Designing a nanobody against NADH dehydrogenase [ubiquinone] 1 beta subcomplex subunit 7

Target sequence: MAEKTERVMRVTAQEMADAKIPLNGRDYCAHLLIPLLKCRKETYYFPWKCHHEKHAWDKCQYDDLMYRTREKERRKLQEKGHL

Starting nanobody, numbered sequentially along the chain: DVQLVESGGGLVQAGGSLRLSCAASGFTFSKAYMYWGRQAPGKGREWVSGINPDGSVTAYASSVKGRFTISRDNAKNTLYLQMNNLKPEDTALYYCVKLLADDDDEEDYFYLLYYWGQGTQVTVSS

The predicted pose of the binder on its target:
């Protein structure tokens, strides 16, 4: 069954700007990207650090992709049903 | 272009020592995060050690901590790995690795990408 939960931005535009998030990272997962970038800087970008933060952000990115895919399919069915 | 040329590998008896060098060019070495990685036969690549740009912070995989020492000479654009008390398990192709850093502009380290050298072989016999 397609999920119908509305997504919300969990951080403000000012918070994203203050954290210097690049534009392609300013999405519904930005609240998880901010702590990831902070962890990476604090741990000197060592590649074996920040696994928990990376996992949380990755999961959000995957869930967002699935949401967008389900919404695209829901719209196609809705359009076909109204015709 | 980024170039990383490793040297100093060879055949050594267990308990011996080797010092690896990595000559770096094509970037500002003193601003780069640098690492050593390795790949043993039949295994995936693993991270061995890392060092920040001014050399003040180092880190090591648990399997090499206390035996290996990473260092850098920014005047010579050279990264080093001192390997002591070598074991047969240390046999691997050793790579010099550079974090492909954005510059100091608005770009951050959104996707961590690394440039790996061609490697130098270390073989530890028992």
């Amino acid at each position: 069954m397609a999920e119908k939960t509305e997504r919300v931005m969990r951080v403000t535009a000012q918070e994203m700007a203050d954290a210097k998030i690049p534009l392609n990272g300013r999405d519904y997962c930005a609240h998880l990207l901010i702590p990831l970038l902070k962890c990476r800087k604090e741990t000197y970008y060592f590649p074996w650090k920040c696994h928990h933060e990376k996992h949380a952000w990755d999961k959000c990115q995957y869930d967002d992709l699935m949401y967008r895919t389900r919404e695209k399919e829901r719209r196609k069915l809705q359009e076909k049903g109204h015709l | 272009d980024v170039q990383l040329v490793e040297s100093g590998g060879g055949l050594v008896q267990a308990g011996g020592s080797l010092r690896l060098s990595c000559a770096a060019s094509g970037f500002t070495f003193s601003k780069a995060y640098m690492y050593w990685g390795r790949q043993a036969p039949g295994k995936g690549r693993e991270w061995v050690s890392g060092i920040n740009p001014d050399g003040s912070v180092t880190a090591y995989a648990s399997s090499v901590k206390g035996r290996f020492t990473i260092s850098r000479d920014n005047a010579k654009n050279t990264l080093y790995l001192q390997m002591n008390n070598l074991k047969p398990e240390d046999t691997a192709l050793y790579y010099c690795v550079k974090l492909l850093a954005d510059d100091d502009d608005e770009e951050d380290y959104f996707y961590l990408l690394y440039y790996w050298g061609q490697g130098t072989q270390v073989t530890v016999s028992s």

All structures and binding outcomes here are computer predictions rather than measurements.

True or false: the swaps L99Y, D108E and F110L in the binder's CDR3 loop would cost it some predicted binding. False; it gains, and this variant becomes the running best. D108 had no steady contact, whereas the longer E108 touches target L37 and Y45, hydrogen-bonds to Y45 and makes a backbone hydrogen bond with K20. L110 keeps the phenylalanine's contacts and adds target N24, while Y99 lies against target Y45 as leucine did. No swap can take sole credit.

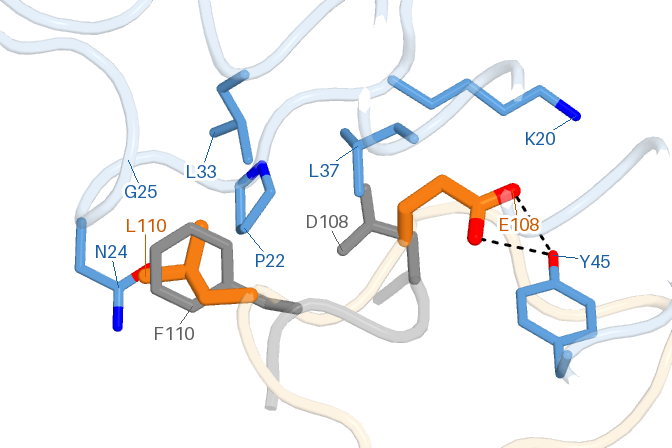
F110L and D108E near target K20, P22, N24, L37 and Y45, with old side chains gray, new ones orange and target residues blue. Dashes in these pictures mark polar contacts in a single prediction; the text counts only contacts that most of the models share.

Is it correct to say that Y99T outperforms the running best in predicted binding? Incorrect; it falls far short, with no reliable bound arrangement. Leucine and tyrosine both reach target Y45 from here, so the short, polar threonine probably offers that ring too little nonpolar surface.

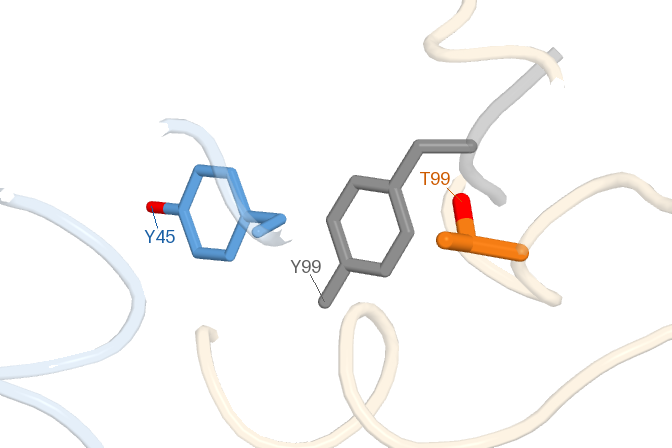
Y99T beside target Y45.

Is the variant with Y111L and Y114F, both in CDR3, a stronger predicted binder? No, it is much weaker. Binder Y111 rested against target W57, a contact leucine does not hold. F114 still meets target P47 but lacks the hydroxyl that bonded to the Y45 backbone. Either swap could be responsible.

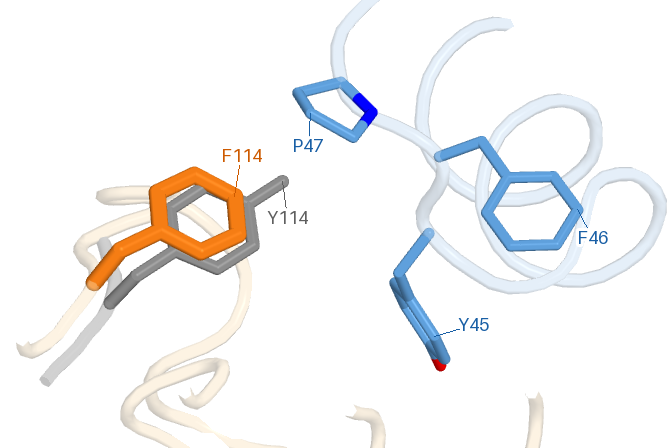
Y114F with target Y45, F46 and P47.

True or false: Y109M, in CDR3, would reduce predicted binding. True, binding is lost. The tyrosine only grazed target L37 and R40. Methionine touches target P22 instead, and neighboring binder E108 loses its hydrogen bonds to target K20 and Y45. The tyrosine may matter mainly for shaping the loop.

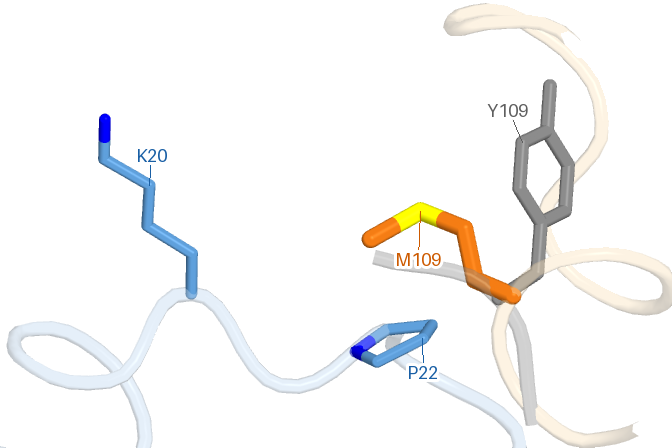
Y109M near target K20 and P22.

Does the variant with Y99L, E108N and Y114F outperform the running best in modelled binding? No; it underperforms. L99 still touches target Y45, but the shorter, neutral N108 keeps none of the glutamate's contacts, and F114 gives up the bond to the target's Y45 backbone. Losing E108 is a plausible cause, though it is not isolated.

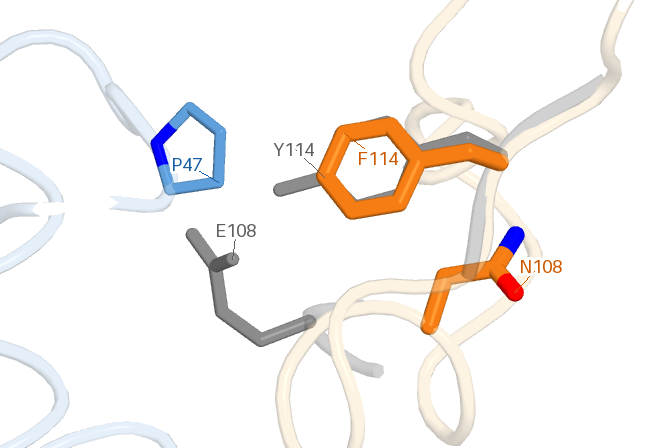
E108N and Y114F near target P47, with the old binder laid onto the new pose.

Is the Y109F variant a stronger predicted binder? No, it binds about as well, so Y109 stays. Phenylalanine brushes target L37 and R40 just as tyrosine did. Set beside the methionine result, this suggests that the ring matters and the hydroxyl is dispensable.

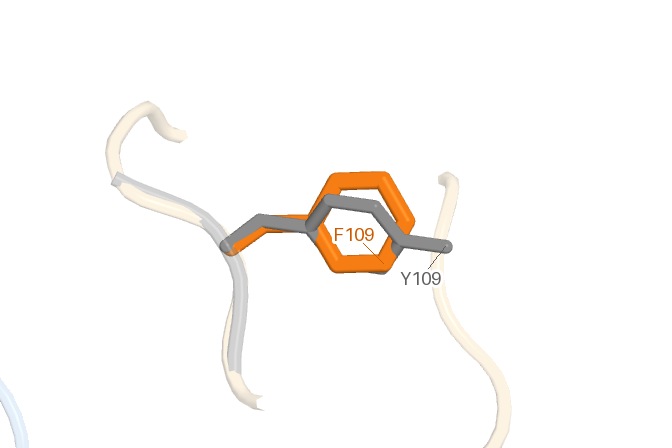
Y109F, with no target residue close enough to be drawn.

True or false: Y35I in CDR1, with Y99D and L112N in CDR3, would cost predicted binding. True, a great deal, and no dependable complex emerges. Binder Y35 hydrogen-bonded to the backbone of target Y44 and Y45 and touched F46 and P47, while Y99 and L112 both lay against target Y45. Placing charged and polar groups by that ring may be costly, but the three effects cannot be separated.

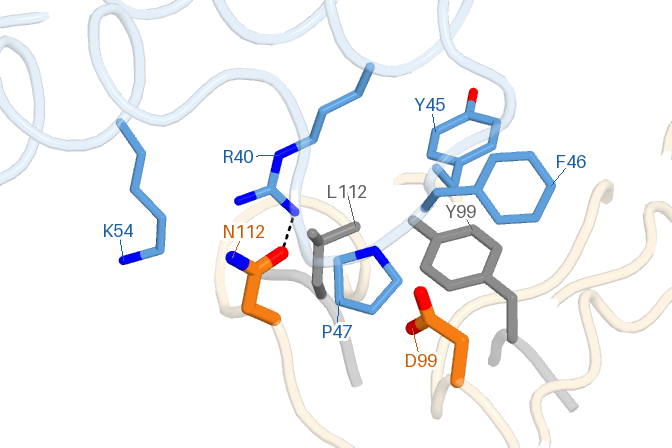
L112N and Y99D near target R40, Y45, F46, P47 and K54.

Is it correct that Y111V with Y114T beats the running best in predicted binding? Incorrect; it does far worse and finds no convincing placement. The two tyrosines covered target W57 and P47, respectively, and small branched side chains probably cannot span those distances.

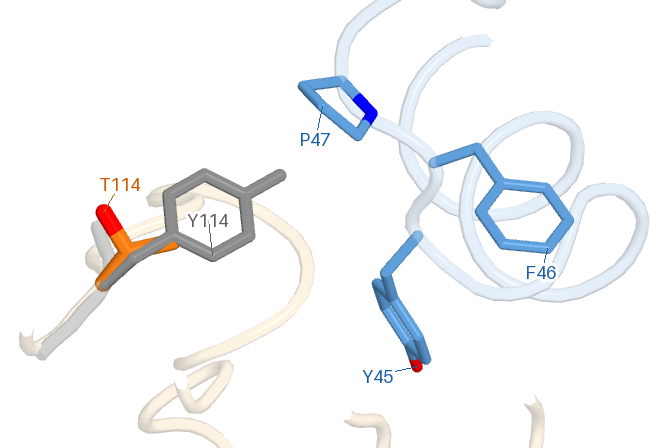
Y114T near target Y45, F46 and P47, with the variant laid onto the earlier design's pose.

Is the variant with A101R and Y114F, both in CDR3, a stronger predicted binder? Yes, stronger, and it becomes the running best. Alanine had no lasting contact, but the long arginine hydrogen-bonds to target Y45. F114 stays on target P47, which binder L112 now touches too. The gain belongs to the pair, but it shows that the hydroxyl at 114 is not essential.

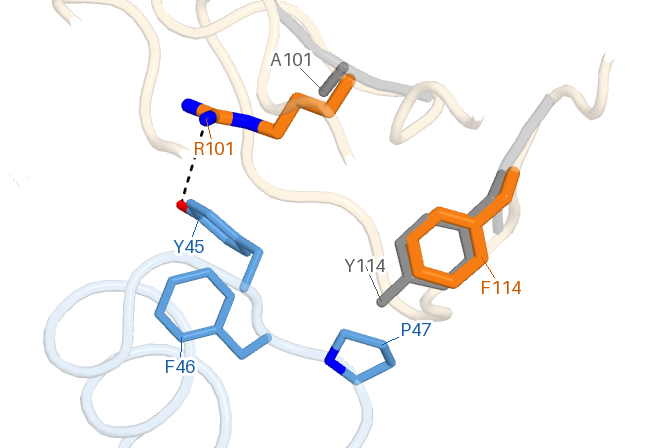
Y114F and A101R with target Y45, F46 and P47.

True or false: Y35S, with V57I in CDR2, would weaken predicted binding. True, severely, leaving no trustworthy pose. Binder Y35 lay against target F46 and P47, and V57 against Y44 and F46. Serine may leave a gap, or isoleucine may crowd its neighbors.

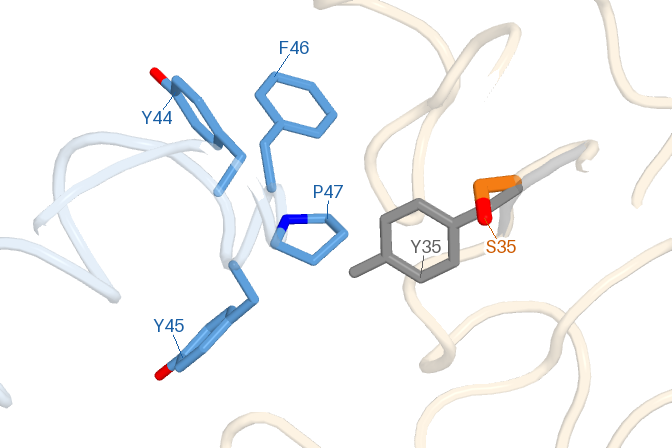
Y35S near target Y44 through P47, with the variant laid onto the earlier design's pose.

Is it correct to say that Y35L outperforms the running best in predicted binding? Correct, and it is carried forward. Leucine gives up the hydrogen bond to the target's Y45 backbone and the contact with F46, settling against P47 and W48. A snug nonpolar fit seems to be worth more here than that bond.

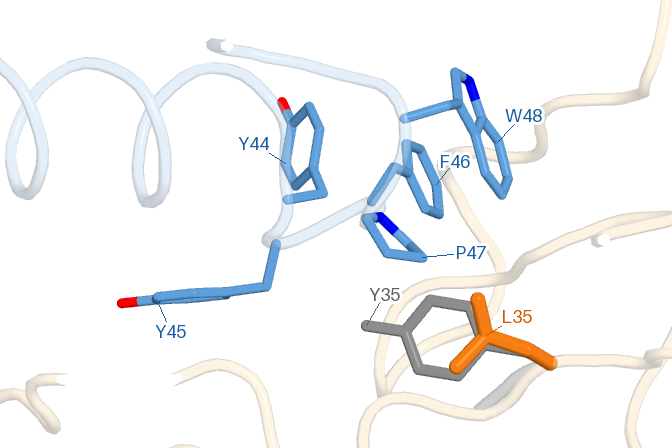
Y35L with target Y44 through W48.

Is the variant with Y33G in CDR1, plus L110Y and Y111R, a stronger predicted binder? No, it is far weaker. Glycine abandons the tyrosine's contacts with target Y44 and Y45, and binder R101 loses its bond to Y45. Y110 adds a hydrogen bond to target N24 and R111 still touches W57, but these do not rescue the combination.

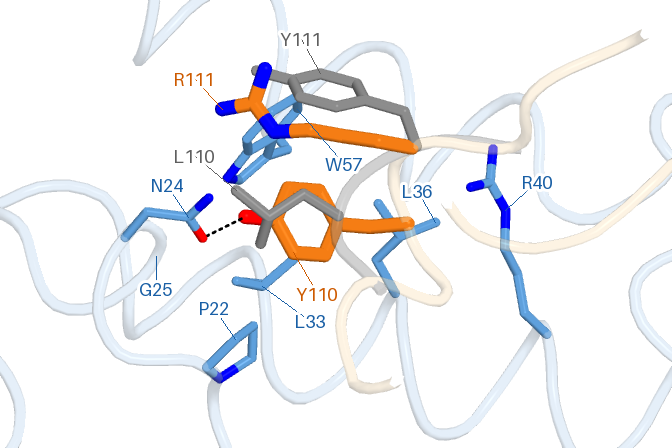
L110Y and Y111R among target P22, N24, L33, R40 and W57.

True or false: L35G with R101I would cost predicted binding. True, heavily, and the complex is no longer modelled with confidence. Glycine has no side chain to set against target P47 and W48, and isoleucine cannot replace the arginine's hydrogen bond to target Y45. Both losses may contribute.

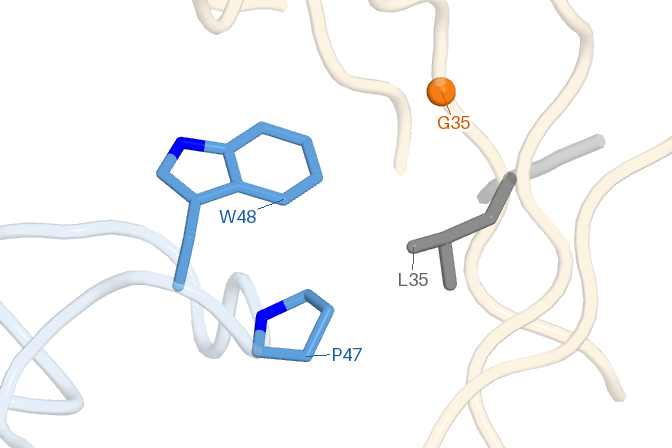
L35G beside target P47 and W48.

Does Y33K outperform the running best in computed binding? No; it trails by a wide margin. Lysine touches target Y45 but not Y44, whereas tyrosine met both. Binder N52 also leaves target Y44, and R101 loses its hydrogen bond. A broad ring probably suits these two target tyrosines better than a flexible, charged chain.

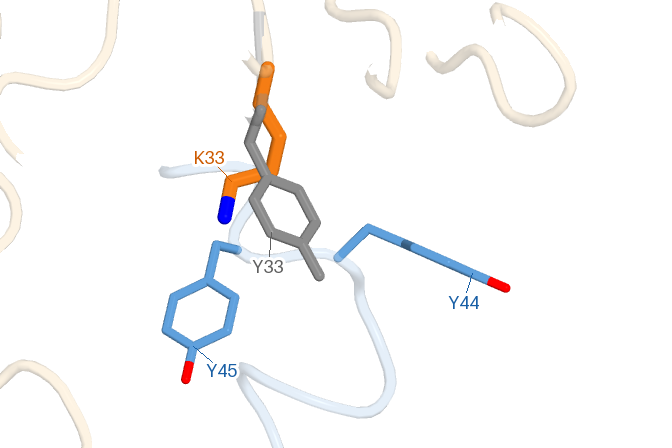
Y33K with target Y44 and Y45.

Is the variant with Y111T and L112Y a stronger predicted binder? No, it is much weaker. T111 loses target W57 and only skims R40. Y112 keeps the leucine's contacts with target R40, Y45 and P47 and adds a hydrogen bond to the F46 backbone. Every variant replacing Y111 has fared badly, though each carried other swaps.

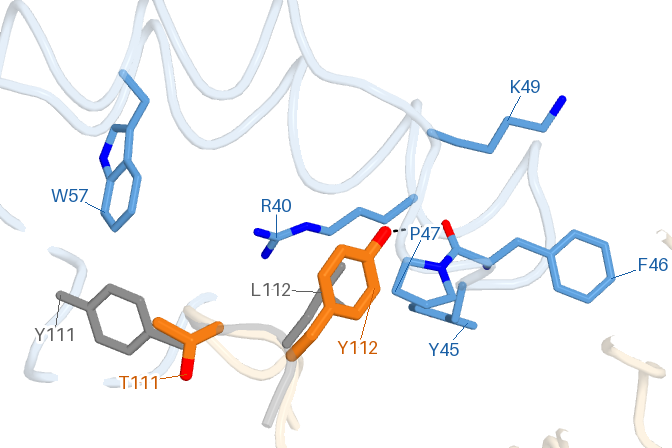
L112Y and Y111T near target R40, Y45, F46, P47 and W57.

True or false: R101M would lower predicted binding. True, by a lot. Methionine reaches target Y45 but no longer hydrogen-bonds to it, and binder N52 and E108 lose their packing against target Y44 and Y45, respectively. Length alone seems insufficient without the arginine's charged, hydrogen-bonding tip.

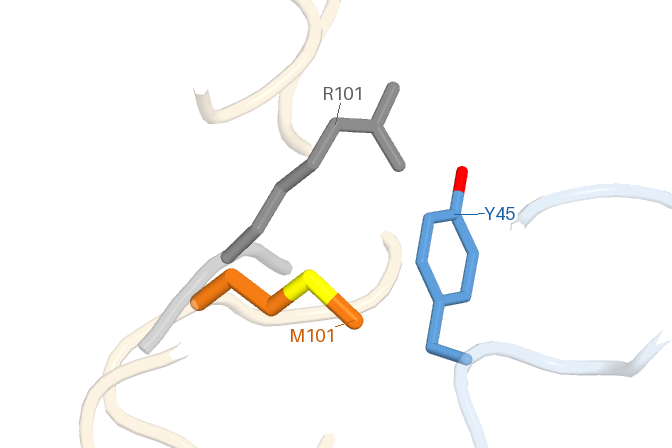
R101M beside target Y45.

Is it correct that E108F outperforms the running best in predicted binding? Incorrect; it lags far behind. Phenylalanine touches target Y45 but loses L37 and the hydrogen bonds to K20 and Y45, and binder R101 loses its bond too. Since aspartate and asparagine made no steady contact here, the position appears to need both reach and a polar tip.

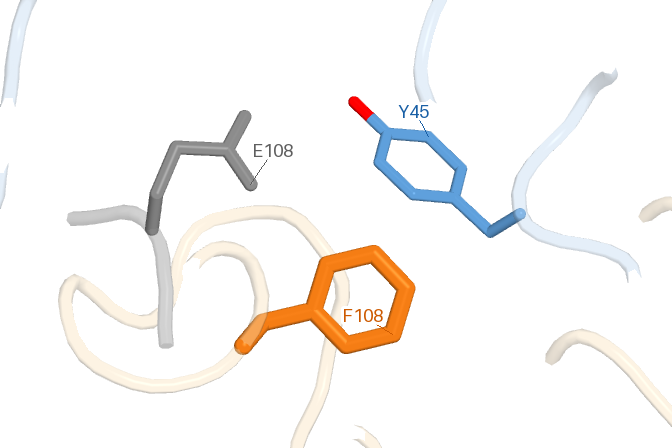
E108F near target Y45, with the old binder laid onto the new pose.

Is the L35E variant a stronger predicted binder? No, it is far weaker, with no credible docking. Leucine sat against target P47 and W48, and burying a negative charge against those nonpolar rings is probably expensive.

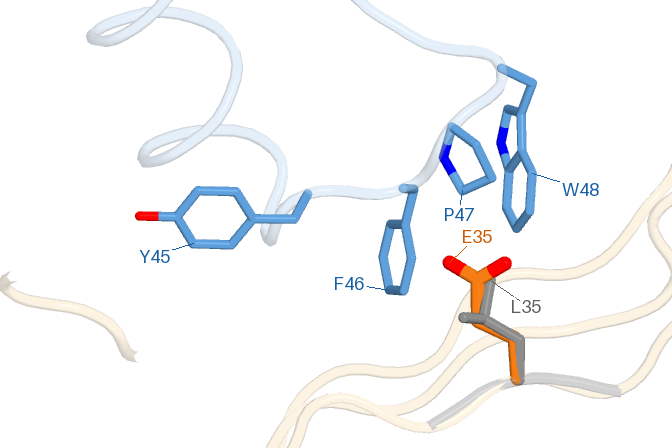
L35E near target Y45 through W48, with the variant laid onto the earlier design's pose.

True or false: L35F with L112Y would cost predicted binding. True, and the loss is large. F35 keeps target P47 and W48 and adds F46, while Y112 keeps its predecessor's contacts and again bonds to the F46 backbone. The contacts do not explain the drop, though two larger rings may crowd the site.

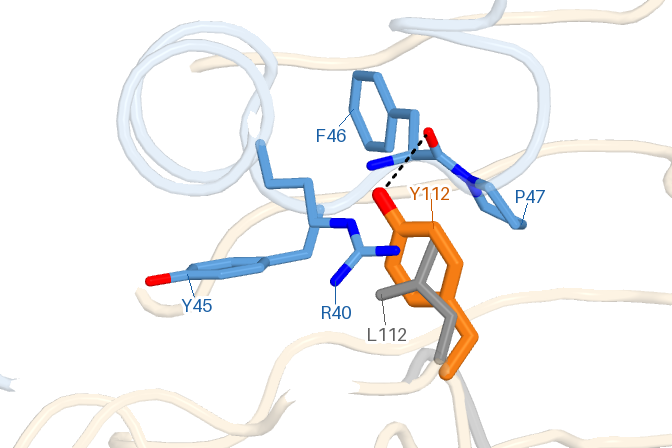
L112Y with target R40, Y45, F46 and P47.

The overall best design carries Y35L, L99Y, A101R, D108E, F110L and Y114F. It is predicted to bind far better than the start, with a confidently modelled interface.

Its sequence is: DVQLVESGGGLVQAGGSLRLSCAASGFTFSKAYMLWGRQAPGKGREWVSGINPDGSVTAYASSVKGRFTISRDNAKNTLYLQMNNLKPEDTALYYCVKYLRDDDDEEEYLYLLFYWGQGTQVTVSS

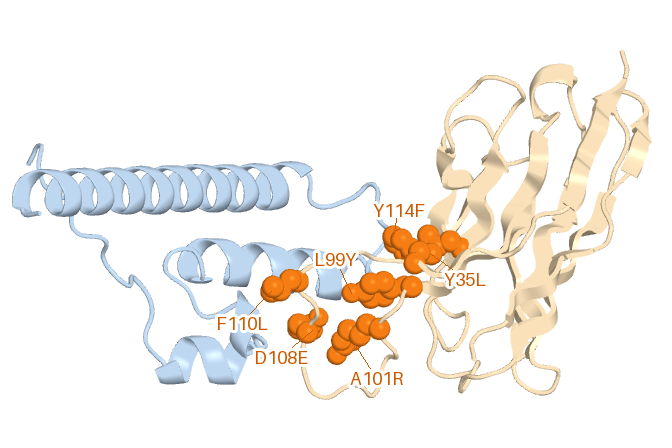
The final complex, with the target pale blue, the binder pale orange and side chains that differ from the start as orange spheres.

The predictions favor a binder that wraps the target's ring-rich loop from Y44 to W48. Around target Y45, they favor tyrosines at binder positions 33 and 99, with the long, hydrogen-bonding R101 and E108. Against target P47 and W48, they favor leucine at 35, supported by framework W47, with F114 also on P47 and CDR2's V57 and A59 on F46. Binder L110 covers target P22, N24, G25 and L33, Y111 meets W57, and L112 spans R40, Y45 and P47, although these three were never swapped alone. Position 109 appears to need an aromatic ring despite little direct contact.

The predictions disfavor a negative charge at 35, lysine at 33, a short polar residue at 99, methionine at 109 and nonpolar replacements at 101 or 108. Both variants with tyrosine at 112 also fared poorly, so an added hydrogen bond is no guarantee of better predicted binding.